# Fitting a minibinder to the helical face of a Curtobacterium hydrolase

This site mixes aromatic side chains, which favor burial, with charged ones, which need water or a polar partner. A binder has to cover the first kind without stranding the second. The target is an SGNH/GDSL hydrolase family protein from Curtobacterium, possibly a single domain of it, and the binder has 64 residues. All structures and binding outcomes here are computed predictions, not measurements.

Target sequence: MVGDSLSAGTSGYLGNGLDAGTWMTYAQGGRIEYAGGWAHAGATPEEMAAAVRPLRNVDVLVIIAGTNAVRVGVSFEQEWSAYDQIVRTIGPRRVIVSSIPPYVPNPSGGVRYNRELRAYVQTRGWNWFDAWDFARDGNGWKAGFSLDGVHPGSIDGYRALGRNLRWHILDTAG

Starting binder: RERSGPEAIAELRALGVDVDFSTVDPNTDDVYPWLVDTDDGRYFVLAFYDDDGELRIIYGLLPR

Each design is built on and compared with the parent, meaning the best binder so far. Residues numbered up to 64 are the binder's, and every higher number mentioned is the target's.

## The central strand and surrounding loops

The first design combines Arg3Leu and Phe44Trp. In the parent, loop residue Arg3 forms a salt bridge with the target's Glu77, while Phe44, on the second strand, lies against Trp80, Tyr120 and Thr123. The pair is predicted to be damaging and is dropped. No reliable binding arrangement emerges. Losing the charge pair or crowding in a larger ring could each be responsible.

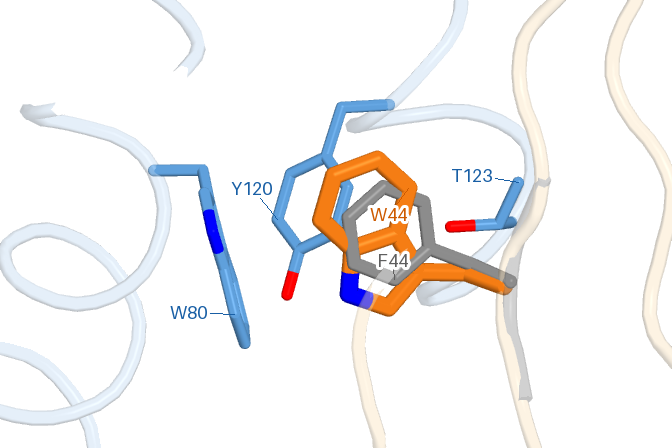
Phe44Trp beside Trp80, Tyr120 and Thr123, with the old side chain in gray, the new one in orange and target residues in blue. Throughout, dashed lines are the polar contacts of just the one model drawn; the text follows the consensus of the predictions, so the two can differ.

Glu2Ile and Asp29Thr both remove loop acids. Glu2 only grazes the target's Glu77, whereas Asp29 rests against Arg115 and forms a salt bridge with it. The substitutions are predicted to be tolerated, without a gain, so the parent stays. Ile2 brushes Ser75 and Glu77, Thr29 hydrogen bonds to Arg115, and the binder's Asp51 gains a salt bridge with Arg112. These new polar contacts may offset the lost one.

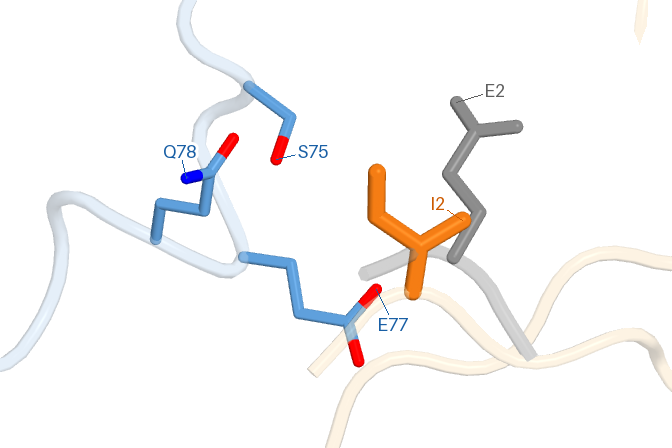
Glu2Ile with the target's Ser75, Glu77 and Gln78.

Leu61Gln alters a third-strand residue that just reaches the target's Trp80. The modelled interaction is essentially unchanged, and the parent is retained. Glutamine makes the same marginal contact, suggesting that this position has little need for a hydrophobic side chain.

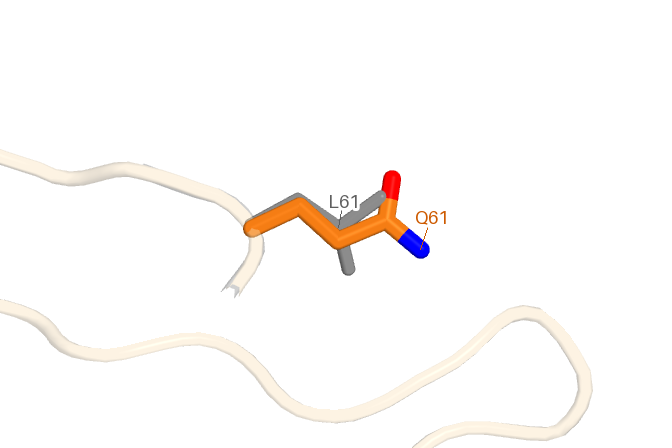
Leu61Gln, with no target residue near enough to draw.

Asp18Glu lengthens a loop acid that has no consistent contact with the target. It is predicted to be tolerated but is not adopted. Glu18 also stays clear of the interface and keeps the same charge, which probably explains the indifference.

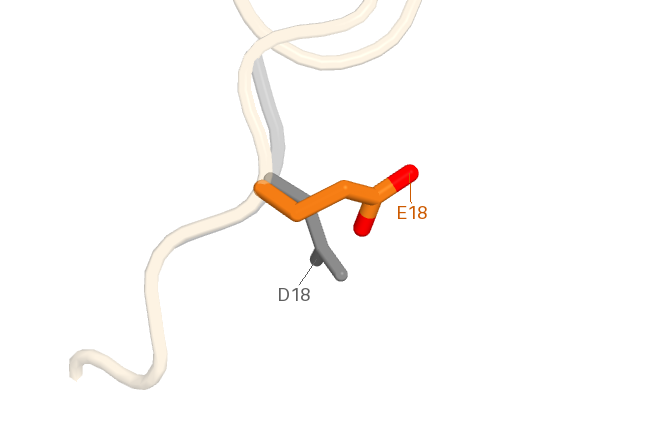
Asp18Glu, with no target residue within drawing range.

## The sheet against the helices

Phe48Lys comes with Leu62Trp. Phe48, on the second strand, lies against the target's Glu116, and loop residue Leu62 meets Tyr120 and Arg124. Together they are expected to reduce affinity, and neither is kept. The complex cannot be modelled with confidence. Lysine could in principle pair with Glu116, but it gives up a flat packing surface, and tryptophan may be too bulky at 62.

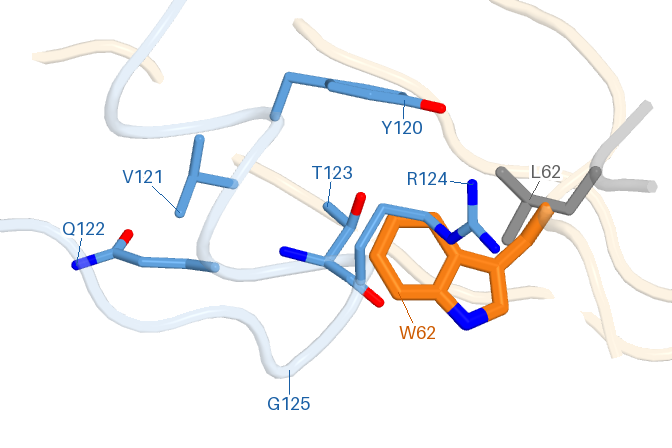
Leu62Trp overlaid on the parent's pose, near target residues including Tyr120, Thr123 and Arg124.

The next design carries Leu46Phe and Tyr59Arg. Leu46, also on the second strand, nestles among the target's Phe76, Ala119 and Tyr120, while Tyr59 on the third skims Trp80. The modelled interaction gets weaker, so the parent stands. There is no dependable pose to inspect. A rigid ring may not fit the leucine's space, though the new arginine could also contribute.

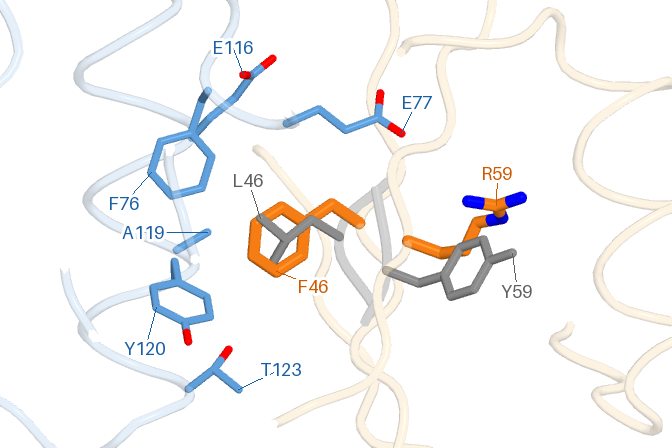
Leu46Phe and Tyr59Arg with target residues including Phe76, Glu77, Ala119 and Tyr120.

Leu46Arg changes that same leucine, against Phe76, Ala119 and Tyr120, on its own. It is predicted to be severely damaging and is discarded. The binder has no convincing placement, and here a single substitution is responsible. The likely reason is that a long, charged side chain suits this largely nonpolar patch poorly, since burying it means stripping away water.

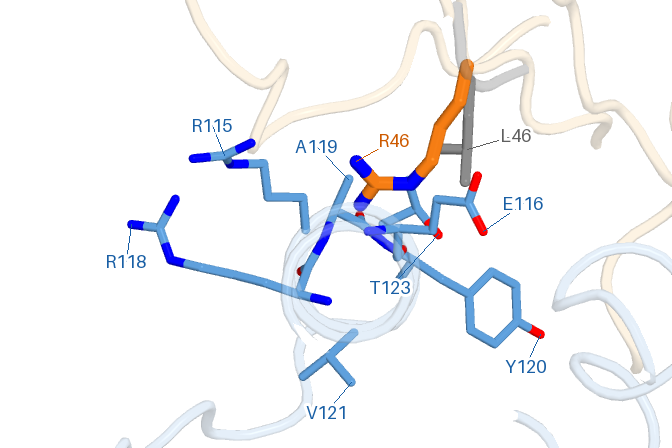
Leu46Arg superimposed on the parent's pose, near target residues including Glu116, Ala119 and Tyr120.

Trp34Thr, Phe44Met, Gly60Ile and Pro63Lys arrive together. Trp34 lightly touches the target's Thr123, Phe44 covers Trp80, Tyr120 and Thr123, Gly60 grazes Trp80, and Pro63 sits against Asp84. The set is expected to reduce affinity and is left behind. Its binding arrangement is uncertain. Removing the ring at 44 is a plausible cause, but so is disturbing the sheet at 34 or 60.

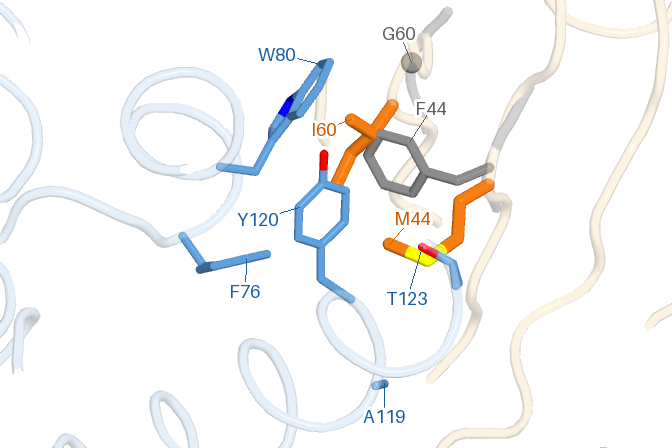
Phe44Met and Gly60Ile laid onto the parent's pose, with the target's Phe76, Trp80, Ala119, Tyr120 and Thr123.

Another design joins Arg1Asp, Asp29Asn, Leu46Lys and Gly60Thr. Arg1 and Gly60 make glancing contact with the target's Glu77 and Trp80 respectively, Asp29 pairs with Arg115, and Leu46 occupies the Phe76, Ala119 and Tyr120 patch. The modelled interaction gets much weaker, and the parent remains. No trustworthy pose is found. A charge at 46 is the leading suspect, given the arginine result, although the other substitutions may add to the loss.

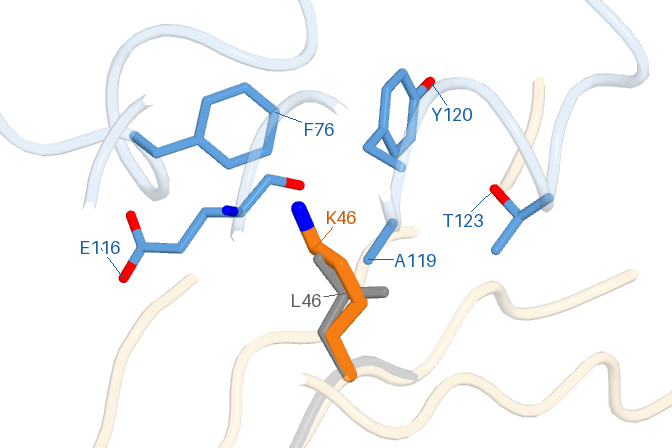
Leu46Lys placed on the parent's pose, with target residues including Phe76, Ala119 and Tyr120.

## The amino terminus, helix and polar rim

Arg1Ser shortens the binder's first residue, which only brushes the target's Glu77. It is predicted to be advantageous, and this design becomes the parent. Serine keeps the same faint contact, so the contacts do not explain the gain.

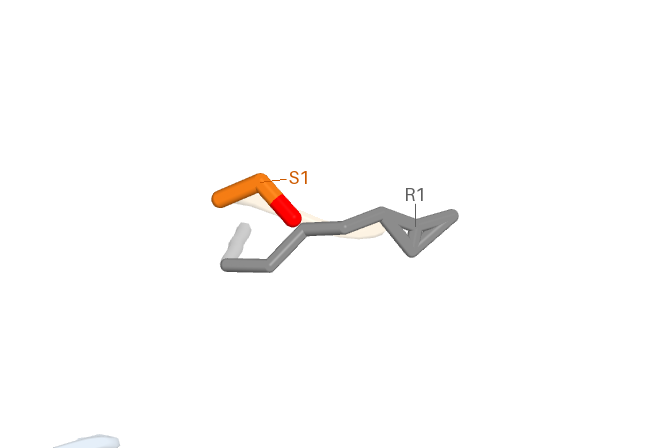
Arg1Ser, with no target residue close enough to show.

Arg13Glu reverses a charge in the binder's first helix, at a position with no lasting target contact. Affinity is expected to stay about the same, and the substitution is not carried forward. Glu13 finds no partner on the target either, so its charge is probably too remote to matter.

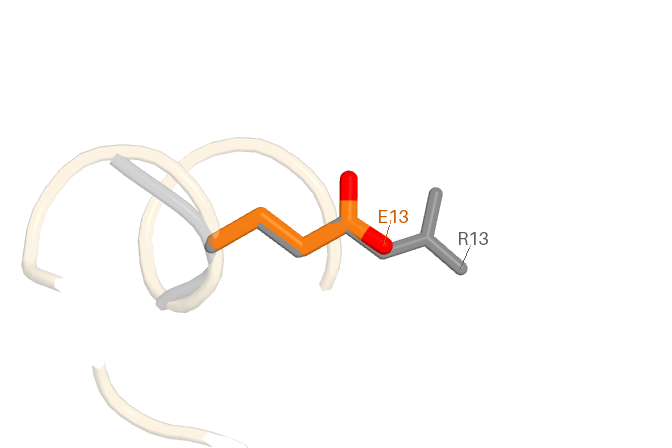
Arg13Glu, with no target residue near enough to appear.

Phe48Tyr adds a hydroxyl to the ring that, in this parent, lies against the target's Arg112 and Glu116. The modelled interaction gets stronger, giving a new parent. Tyr48 still rests on Glu116 and now hydrogen bonds to both residues. Tyrosine probably suits this rim because it offers a polar tip while preserving the ring.

Other contacts shift too. The binder's Glu2 gains a salt bridge with Arg112 and Ile58 meets Glu116, while Val31 loses its packing with Glu116, Phe44 with Thr123, and Leu46 with Phe76.

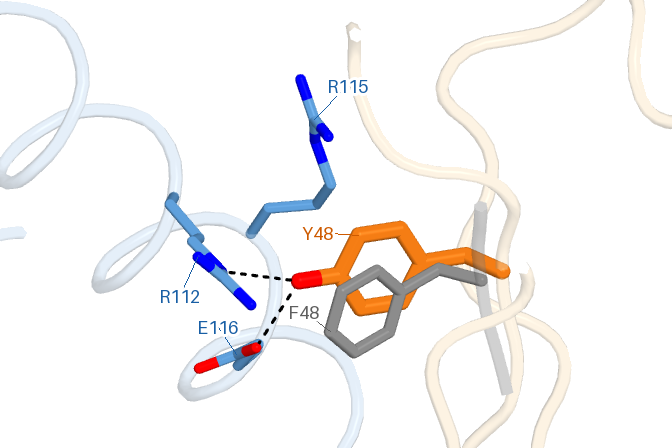
Phe48Tyr with the target's Arg112, Arg115 and Glu116.

## The sheet edges and flanking loops

Pro33Lys, Leu46Phe, Leu61His and Pro63Ala are combined next. Pro33 skims the target's Thr123, Leu46 lies against Ala119 and Tyr120, Leu61 grazes Trp80, and Pro63 meets Asp84. This design is expected to reduce affinity sharply and is set aside. It yields no credible complex. Phenylalanine at 46 again accompanies a loss, consistent with limited room there, but replacing both prolines could also loosen the backbone.

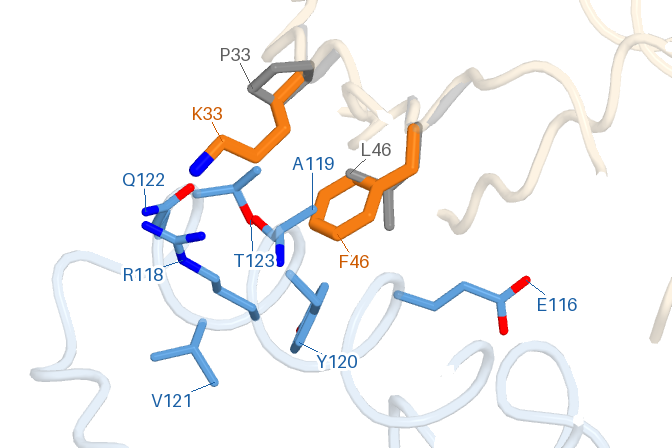
Leu46Phe and Pro33Lys overlaid on the parent's pose, near target residues including Ala119, Tyr120 and Thr123.

Leu62Ile moves the branch point of a side chain resting on the target's Tyr120 and Arg124. It is predicted to be tolerated, and the parent is unchanged. Ile62 keeps Arg124 but gives up Tyr120, while the binder's Pro63 gains contact with Trp80. This looks like a roughly even exchange of packing.

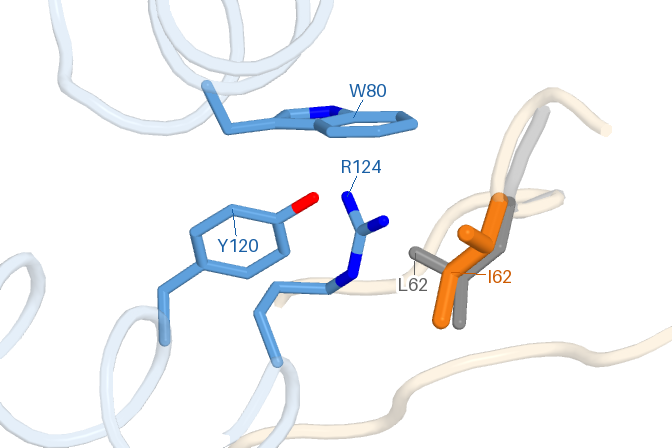
Leu62Ile with the target's Trp80, Tyr120 and Arg124.

Glu2Pro is paired with Thr28Asp. Glu2 now forms a salt bridge with the target's Arg112, and loop residue Thr28 has no regular target contact. The pair is expected to enhance affinity, and both substitutions enter the parent. Pro2 only brushes Glu77, and Asp28 makes no stable contact.

Elsewhere, Val31, Phe44 and Leu46 regain their packing with Glu116, Thr123 and Phe76 respectively. Tyr48 loses its hydrogen bond to Arg112, but the binder's Arg56 also no longer sits close to that like charge. Better seating and less repulsion may outweigh the lost polar contacts, though neither substitution can be credited individually.

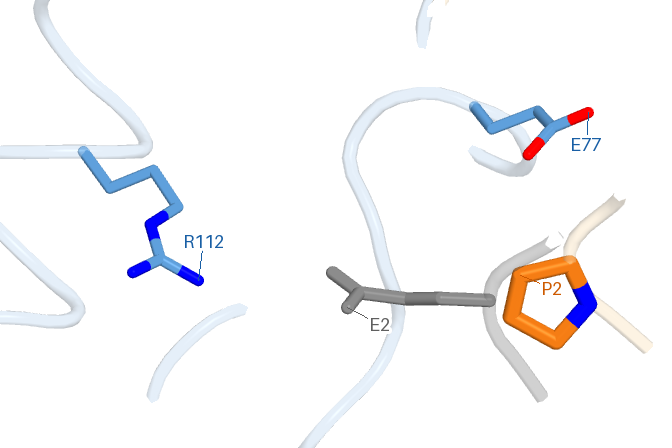
Glu2Pro with the target's Glu77 and Arg112.

The following design brings together Trp34Phe, Ile57Val, Leu61Gln and Leu62Ile. Trp34 and Leu61 lightly touch the target's Thr123 and Trp80 respectively, Ile57 has no persistent target contact, and Leu62 rests on Tyr120 and Arg124. The combination is predicted to be advantageous and becomes the parent.

Phe34 and Gln61 keep the light contacts, Val57 stays off the interface, Ile62 retains only Arg124, and Pro63 leaves Asp84. Nothing here accounts for the gain. Leu61Gln and Leu62Ile were each neutral alone in earlier parents, so the benefit may come from the other substitutions or from the combination.

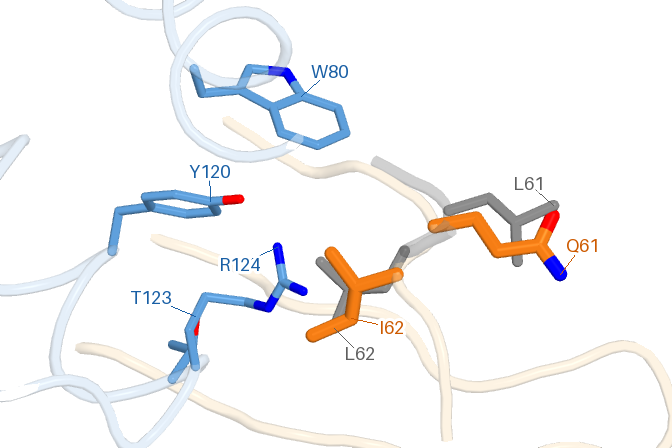
Leu62Ile and Leu61Gln with the target's Trp80, Tyr120, Thr123 and Arg124.

Asp29Asn is combined with Phe44Tyr. Asp29 holds the target's Arg115 through packing, a salt bridge and a backbone hydrogen bond, while Phe44 covers Trp80, Tyr120 and Thr123. The modelled interaction gets far weaker, and the parent is kept.

Asn29 retains only the backbone hydrogen bond. Tyr44 preserves the packing and adds a hydrogen bond to Trp80, which may not repay the cost of burying a hydroxyl. The lost salt bridge may also matter, although the design with Thr29 managed without it. The two effects cannot be separated.

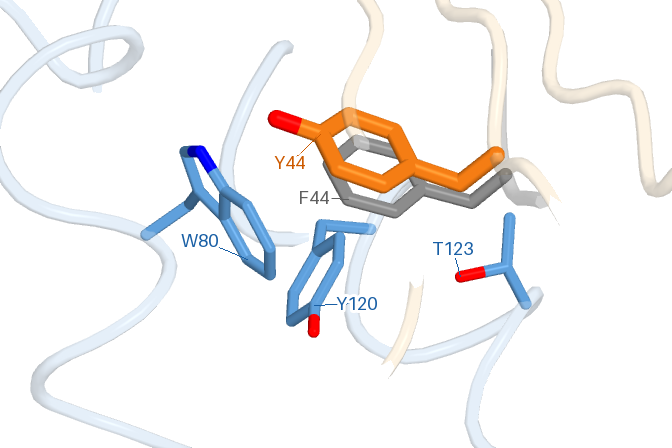
Phe44Tyr with the target's Trp80, Tyr120 and Thr123.

## What the target wants from a binder

The best design overall carries Arg1Ser, Glu2Pro, Thr28Asp, Trp34Phe, Phe48Tyr, Ile57Val, Leu61Gln and Leu62Ile. Its interface is modelled with confidence, and it is predicted to bind far more strongly than the starting design.

Final binder: SPRSGPEAIAELRALGVDVDFSTVDPNDDDVYPFLVDTDDGRYFVLAYYDDDGELRVIYGQIPR

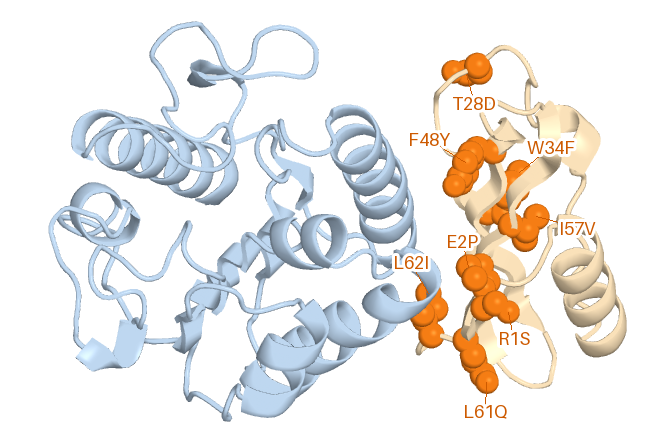
The whole final complex, with the target in pale blue, the binder in pale orange and side chains that differ from the start as orange spheres.

The predictions favor a nonpolar center, with the binder's Leu46 against the target's Phe76, Ala119 and Tyr120, and Phe44 against Trp80, Tyr120 and Thr123. The binder's Val31, Pro33, Leu35 and Ile58 extend the packing, and leucine or isoleucine serves at 62 beside Arg124.

At the rim, they favor tyrosine at 48, packing against the target's Arg112 and Glu116 and hydrogen bonding to the latter. The best design also pairs Arg3 with Glu77, Asp29 with Arg115 and Asp30 with Arg118, though none of these salt bridges is tested in isolation. Positions 13, 18 and 61 accept the substitutions tried singly there.

The clearest thing to avoid is a positive charge at 46. Phenylalanine there, any of the replacements tried at 44, lysine at 48 and tryptophan at 62 also appear only in designs with weaker predicted binding, but always alongside other substitutions, so those warnings are less certain.